# A nanobody against a Schlafen AlbA-2 domain

How does a binder grip a surface that is partly oily and partly charged? At this site, on a Schlafen AlbA-2 domain-containing protein from unclassified Lachnospiraceae, helices and loops place hydrophobic side chains among glutamates and lysines. Covering the first kind sheds water favorably, while covering the second has a cost unless polar partners are supplied.

Here is the target, which may be one domain of the full protein: MIPIKIETLLEGRKVERNRIEYKEGFNPSEIVHTICGYANDIAGVDGGYLVIGVKTENGRPVLPPIGVPDELLDDIQLKIFQYCNKIEPRYIPKIEIVEYQGVNLVYLKCAAGDAGPYQAPVDVYSKKEAGKELDRTMKYWIRQHHLR

Here is our starting nanobody: QVQLQESGGGTVQPGGSLKLSCSAAPEYYVNLNSMGWFRQAPGQEREFVAGINLYSGKTYYADSVKGRFTISRDNAMNAVYLQMNSVKAEDTAVYYCAASLDNLEDYPEEDFYYWGQGTQVTVSS

The two are predicted to dock like this:
Amino acid sequence: MIPIKIETLLEGRKVERNRIEYKEGFNPSEIVHTICGYANDIAGVDGGYLVIGVKTENGRPVLPPIGVPDELLDDIQLKIFQYCNKIEPRYIPKIEIVEYQGVNLVYLKCAAGDAGPYQAPVDVYSKKEAGKELDRTMKYWIRQHHLR
Amino acid sequence: QVQLQESGGGTVQPGGSLKLSCSAAPEYYVNLNSMGWFRQAPGQEREFVAGINLYSGKTYYADSVKGRFTISRDNAMNAVYLQMNSVKAEDTAVYYCAASLDNLEDYPEEDFYYWGQGTQVTVSS
């Protein structure tokens, strides 16, 4: 996977929109499904990128980004690692903390997997974490790169 | 289950101040994106008081408490606080902490999945 600077992901037009996703907060099931979809790489573009701490409006990142509170950075990294253990076969993205415009962001580089196809459950939460019934159905998550 | 622990309730004179706290264990707090306070007086429906987005820090207030109450967060302590100033008799209620896995822009009660047991605030002369 070609490394891309955070400035390019947030400010530039050189990265295809289907290869980058922005998340304002930490949404474990959605994040794992996105990671799984990048690992499957159905479009053959060598996966994609996910940035936590960035709000979107009309499909575009809102700048300056809100960031991730510093006190949560370690816990978020541990949780991503733990939840990615639910991807079958095993897949772990590269996780990096990057500073941008005075805030910290969680930047995931999700290269295409080499052991696909990959699946993950609908709900990644533990029973202790959930306030609802959990759906453990395993699904092959994909990125639909040809639709707008 | 996510458990929200409220504290700080009690009796306060009109015009006085009180601070409520709500916390969760760290392994649950990291998954929360919005938190807030609701209140219910006897014989009344539960109503929104204040809310906060835990990432942006943006705050929201019911009109009846604007300028008197302040919601804040302390992510290091896994907690949110409600500072109640210039309290009035109509502020007497059970106050409930509530939390959501979602980033909320308005605070309808049905968007909150986790609730504390409530803490009584009584404003009396």

Every structure and outcome we discuss is computed, and none is measured. Numbering runs sequentially along each chain, without an antibody scheme. Each candidate mutates the best design so far, which we call the parent sequence, and mutations always belong to the binder.

## 1. Tyr28 to Phe, Tyr55 to Trp

This candidate ranks far worse than the parent sequence, and the model cannot place it reliably. In the parent, Tyr28 of CDR1 rests against target Lys128 and Glu129. Tyr55 of CDR2 nestles among target Gly25, Phe26, Val68, Pro69, Leu72 and Ile76, a largely hydrophobic patch. Tryptophan may be too bulky there, though the hydroxyl lost at 28 could also matter.

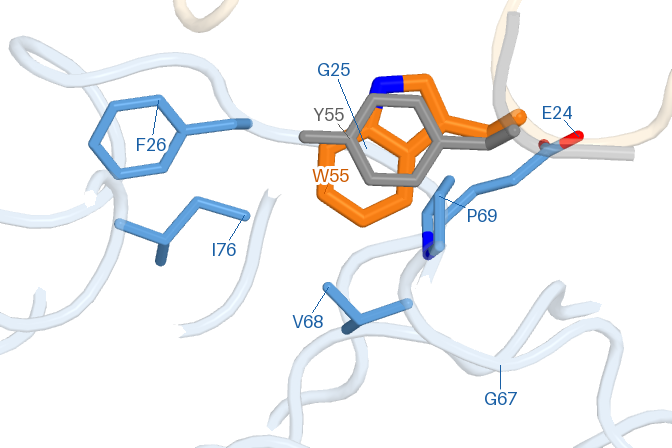
Tyr55 to Trp near target Phe26, Val68, Pro69 and Ile76, with the old side chain gray, the new one orange and target residues blue. Here and below, any dashes link polar atoms that lie close in one sampled model; some don't hold up in repeat predictions, and the text doesn't count them.

## 2. Tyr28 to Asp, Glu105 to Asp

Predicted binding is essentially unchanged. Asp28 trades the ring's contacts for a hydrogen bond to target Tyr125 and a salt bridge with target Lys127. In CDR3, the shorter Asp105 loses the salt bridge that glutamate made with target Lys55. Gains and losses plausibly cancel, and we keep the parent sequence.

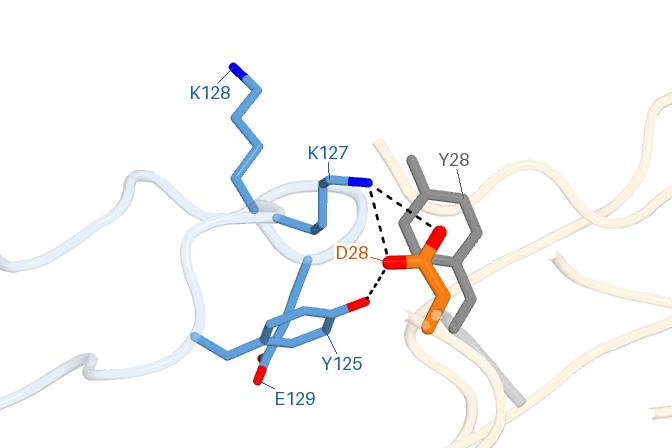
Tyr28 to Asp, with target Tyr125, Lys127, Lys128 and Glu129.

## 3. Asn33 to Trp, Tyr55 to Ser

Here predicted binding is sharply reduced, and no dependable pose emerges. The parent's Asn33, in CDR1, hydrogen-bonds to the backbone of target Phe26, a bond that a large indole is unlikely to reproduce. Serine, meanwhile, is too small to cover the patch under Tyr55. Either loss could be enough.

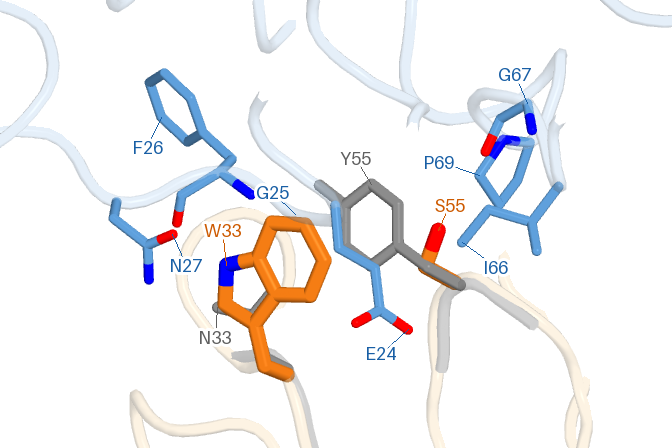
Tyr55 to Ser and Asn33 to Trp, overlaid on the parent's pose near target Gly25, Phe26 and Pro69.

## 4. Tyr55 to Ile, Ser56 to Arg

The pair ranks far worse, with the binder's position left uncertain. Isoleucine keeps position 55 hydrophobic but lacks a ring's reach and flat face. Next door, Ser56 lies against target Ile66, where a long, charged arginine may fit poorly.

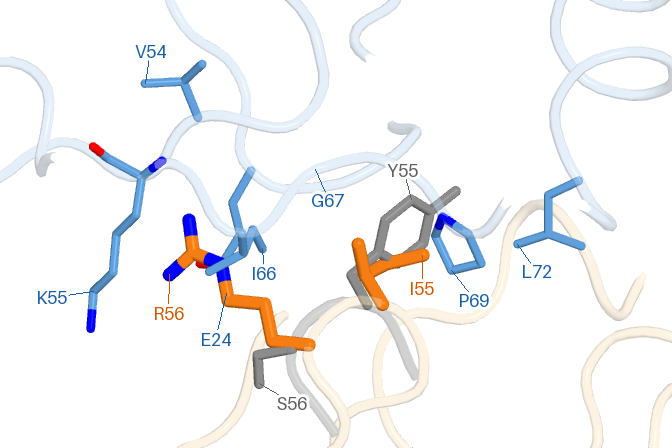
Tyr55 to Ile and Ser56 to Arg, overlaid on the parent's pose near target Lys55, Ile66, Pro69 and Leu72.

## 5. Val30 to Met, Asn53 to Tyr

We see a large reduction in predicted binding and no trustworthy complex. Val30 of CDR1 normally sits against a helix, touching target Asp75, Ile76 and Lys79, and the longer methionine might crowd it. Tyrosine at 53, in CDR2, removes the amide that hydrogen-bonds to target Glu24. This candidate alone cannot separate the two effects.

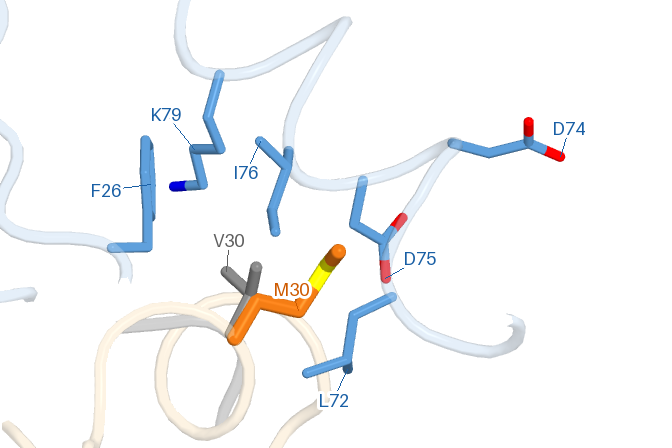
Val30 to Met, overlaid on the parent's pose beside target Asp75, Ile76 and Lys79.

## 6. Asn33 to Gln, Leu101 to Ile

This candidate ranks worse, and its pose is too uncertain to read. Glutamine keeps the amide but adds a carbon, which may spoil the bond to the backbone of target Phe26. Isoleucine shifts the branch point of Leu101, the CDR3 residue that leans on target Tyr125. Similar chemistry need not mean similar fit.

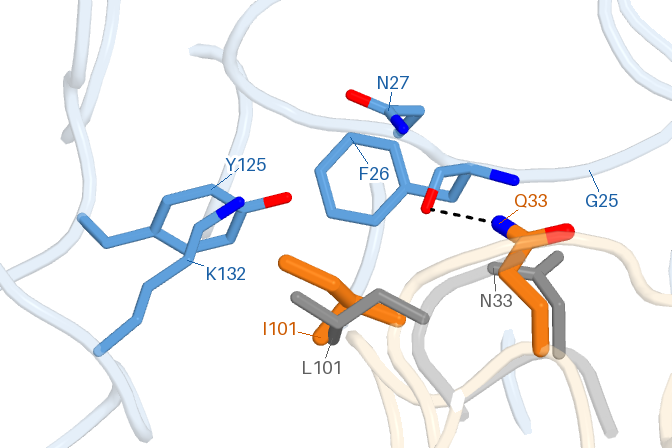
Asn33 to Gln and Leu101 to Ile, with target Phe26, Asn27 and Tyr125.

## 7. Tyr28 to Arg, Asn33 to Phe

Predicted binding is greatly reduced, with no convincing placement. Phenylalanine's side chain cannot make Asn33's hydrogen bond, and arginine brings a positive charge close to target Lys127 and Lys128. Three different replacements for Asn33 now accompany losses, suggesting that its short amide matters, though none comes alone.

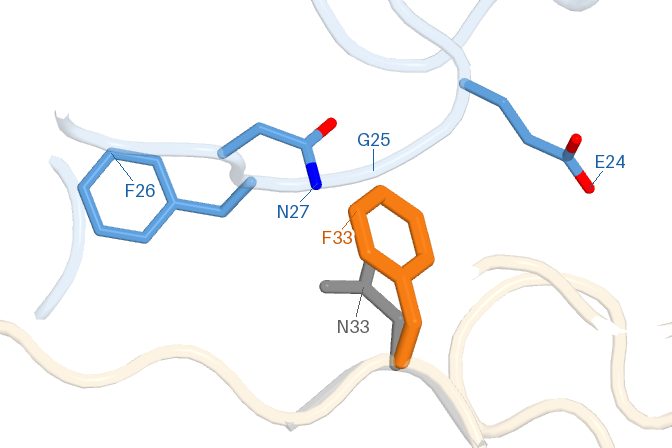
Asn33 to Phe, overlaid on the parent's pose near target Gly25, Phe26 and Asn27.

## 8. Tyr28 to Lys, Asn31 to Asp

Against the parent sequence, this ranks far worse and yields no reliable geometry. Lysine replaces the ring beside target Lys128 with a like charge. Asn31, in CDR1, hydrogen-bonds to target Tyr83. Aspartate could still accept such a bond, but its charge is costly to bury.

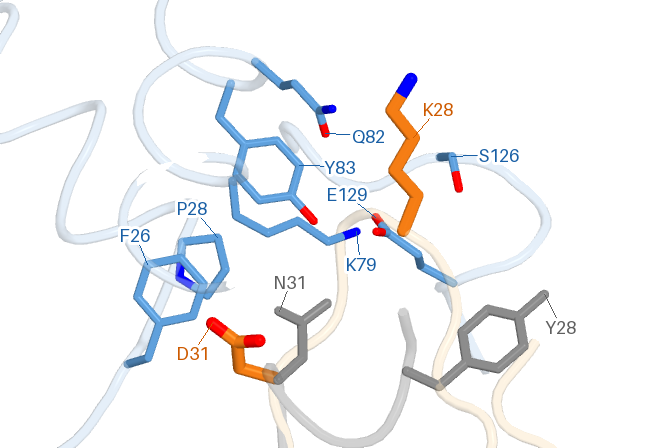
Asn31 to Asp and Tyr28 to Lys, overlaid on the parent's pose with target Lys79, Tyr83 and Glu129.

## 9. Glu27 to Arg, Tyr28 to Lys

The result is a steep reduction in predicted binding, again without a settled pose. The parent's Glu27 bonds to target Lys79 through its backbone, which arginine could in principle preserve. But together these mutations make CDR1 much more positive near target Lys79 and Lys128, so repulsion is a reasonable suspect.

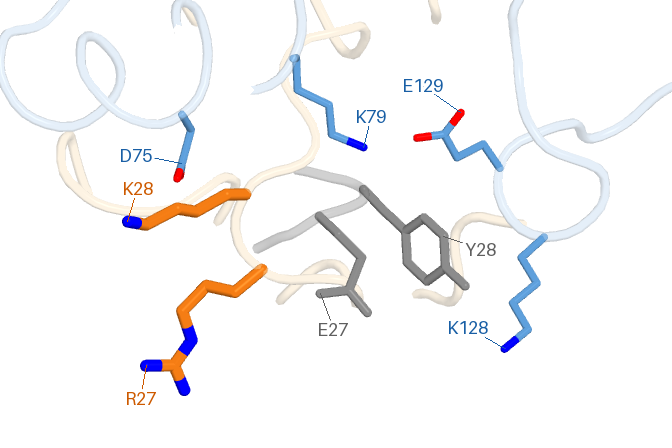
Tyr28 to Lys and Glu27 to Arg, overlaid on the parent's pose with target Asp75, Lys79, Lys128 and Glu129.

## 10. Asn53 to Tyr, Tyr114 to Phe

Predicted binding is improved, and this becomes the parent sequence. In CDR3, Phe114 keeps tyrosine's contacts with target Ala130 and Gly131 and adds Glu129. Without the hydroxyl, the ring may settle more easily against this loop. Tyr53 gives up the hydrogen bond to target Glu24 and only grazes it, while the binder's Gln1 loses a backbone bond to target Lys128.

We cannot assign the gain to either mutation. Still, Tyr53 is evidently tolerated, which shifts suspicion in candidate 5 toward Met30.

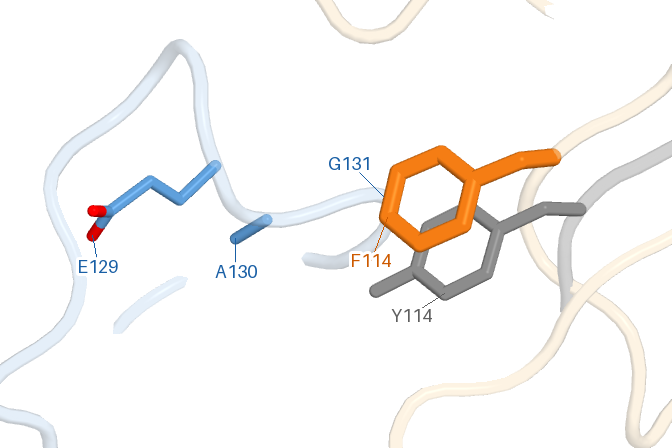
Tyr114 to Phe, with target Glu129, Ala130 and Gly131.

## 11. Tyr28 to Glu, Leu54 to Val

This candidate ranks far worse than its parent and cannot be positioned with confidence. Glutamate removes the ring from target Lys128 and Glu129, and may be repelled by the latter. Yet aspartate was tolerated here, so charge alone is no explanation. Leu54 of CDR2 only brushes target Pro69, although valine could alter the loop that carries Tyr55.

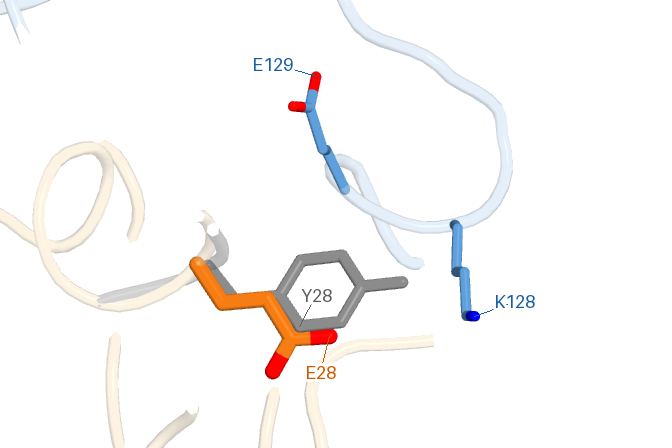
Tyr28 to Glu, with target Lys128 and Glu129.

## 12. Asn31 to Asp, Tyr53 to Asn

Predicted binding is reduced, although the local contacts look attractive. Asp31 keeps the hydrogen bond to target Tyr83, touches Pro28 and forms a salt bridge with Lys79. Asn53 recovers its bond to target Glu24, and CDR3 gains bonds to target Asn27.

However, binder Tyr28 leaves target Lys128 and Glu129, and binder Val2 also loses Glu129. Perhaps the new polar bonds do not repay that lost packing and the cost of shedding water.

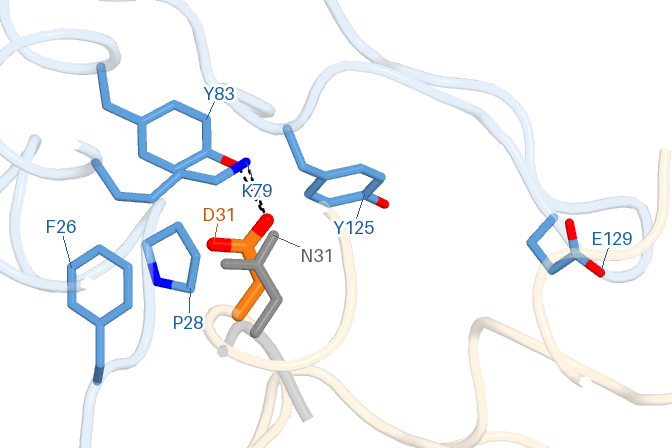
Asn31 to Asp, with target Pro28, Lys79 and Tyr83.

## 13. Tyr29 to Trp, Tyr113 to His

This pair ranks better, and both mutations are carried forward into a new parent sequence. Oddly, each position touches the target less. In CDR1, Tyr29 lay against target Leu72, which Trp29 hardly meets. In CDR3, Tyr113 contacted target Gly131 and Lys132, while His113 just skims Gly131.

Elsewhere, binder Val30 reaches target Phe26, and binder Asn103 hydrogen-bonds to target Glu24. The benefit may therefore be indirect, through how the loops settle.

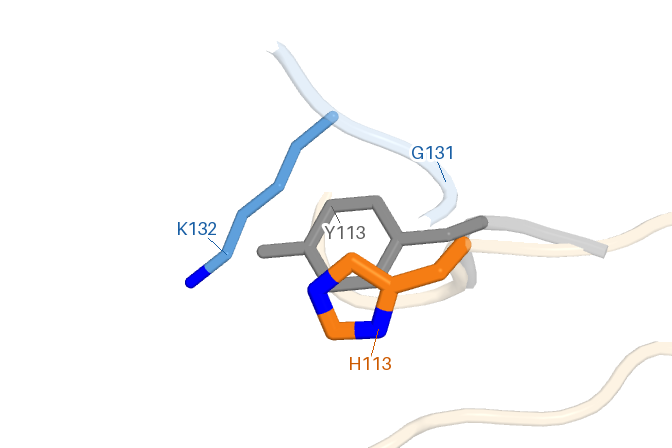
Tyr113 to His, with target Gly131 and Lys132.

## 14. Tyr53 to Val, Phe114 to Arg

Now predicted binding is strongly reduced. In the current parent, Tyr53 lies against target Glu24 and hydrogen-bonds to the backbone of Gly25, whereas valine retains only a faint touch on Glu24. Arg114 bonds to the backbone of target Lys128 but abandons Ala130 and Gly131.

Binder Val2 and Asn103 also lose their contacts. A few new ones appear elsewhere, but they apparently cannot make up for two rings.

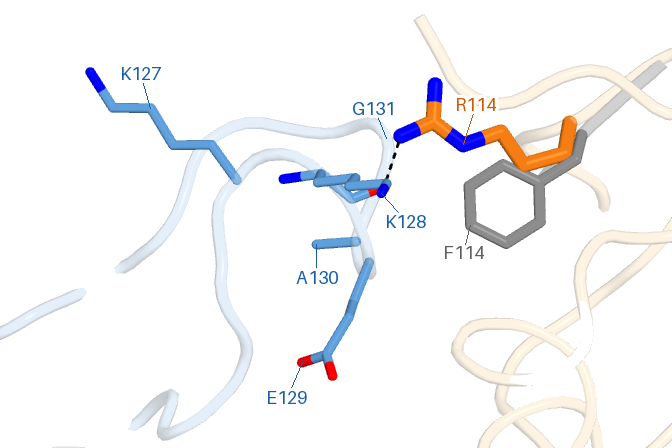
Phe114 to Arg, with target Lys128, Glu129, Ala130 and Gly131.

## 15. Tyr55 to Asn, Phe114 to Trp

The candidate ranks worse, and it adopts a different pose. Asn55 leaves the hydrophobic patch and hydrogen-bonds to target Tyr125. Trp114 leaves target Ala130 and Gly131 for Leu72, part of the surface Tyr55 used to cover. This suggests that the original orientation depends on one or both of the replaced rings.

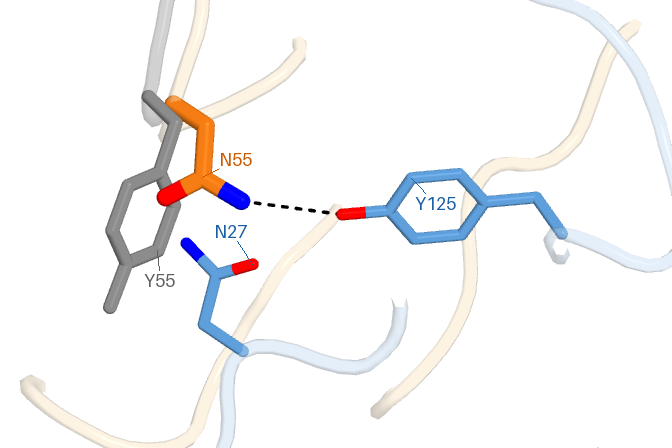
Tyr55 to Asn near target Asn27 and Tyr125, with the parent overlaid on the candidate's pose.

## 16. Tyr55 to Leu, Phe114 to Asp

A large reduction in predicted binding follows, with no credible pose. Leucine is oily but probably cannot span the patch from target Gly25 to Ile76 as tyrosine does. Aspartate swaps the ring at target Ala130 and Gly131 for a negative charge near Glu129. The parent sequence stands.

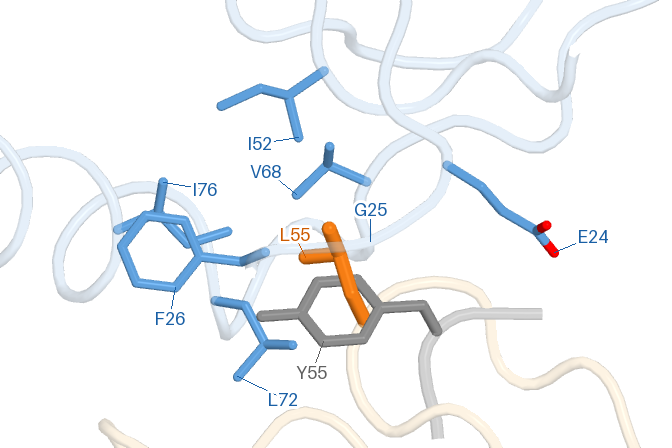
Tyr55 to Leu, with target Phe26, Val68, Leu72 and Ile76.

## What this target wants

The best design is candidate 13, which carries Tyr29 to Trp, Asn53 to Tyr, Tyr113 to His and Tyr114 to Phe. It ranks far better than the start, with moderate confidence in its predicted interface.

Its sequence is: QVQLQESGGGTVQPGGSLKLSCSAAPEYWVNLNSMGWFRQAPGQEREFVAGIYLYSGKTYYADSVKGRFTISRDNAMNAVYLQMNSVKAEDTAVYYCAASLDNLEDYPEEDFHFWGQGTQVTVSS

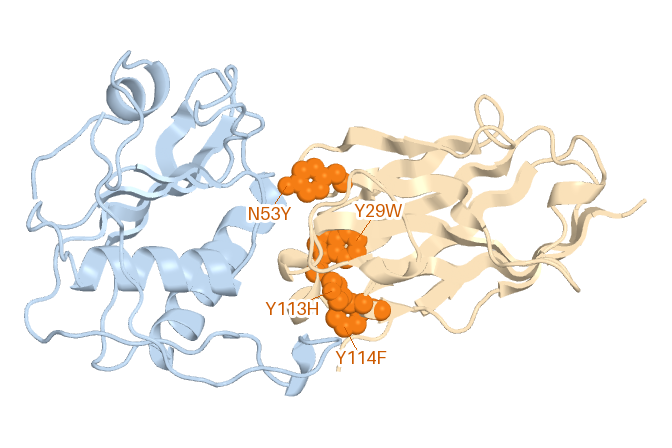
The whole final complex, with the target pale blue, the binder pale orange and side chains that differ from the start as orange spheres.

Because the mutations come in pairs, our lessons about single positions are inferences. The predictions most consistently favor Tyr55 on the hydrophobic patch around target Phe26, Val68, Leu72 and Ile76, since every larger, smaller or aliphatic replacement accompanies a loss. They also favor a compact Val30 against the helix, and short amides at 31 and 33 for target Tyr83 and the Phe26 backbone.

Along the target loop from Tyr125 to Gly131, the preferred binder residues are Leu101, Phe114 and Tyr28, with Asp28 tolerated in one pairing. Tyr53 suits target Glu24 and Gly25, while Trp29 and His113 are favored together despite little direct contact.

The predictions argue against positive charge at 27 and 28, extra bulk at 30 or 33, and charge at 114. Above all, they favor keeping well-fitted rings over trading them for new polar bonds.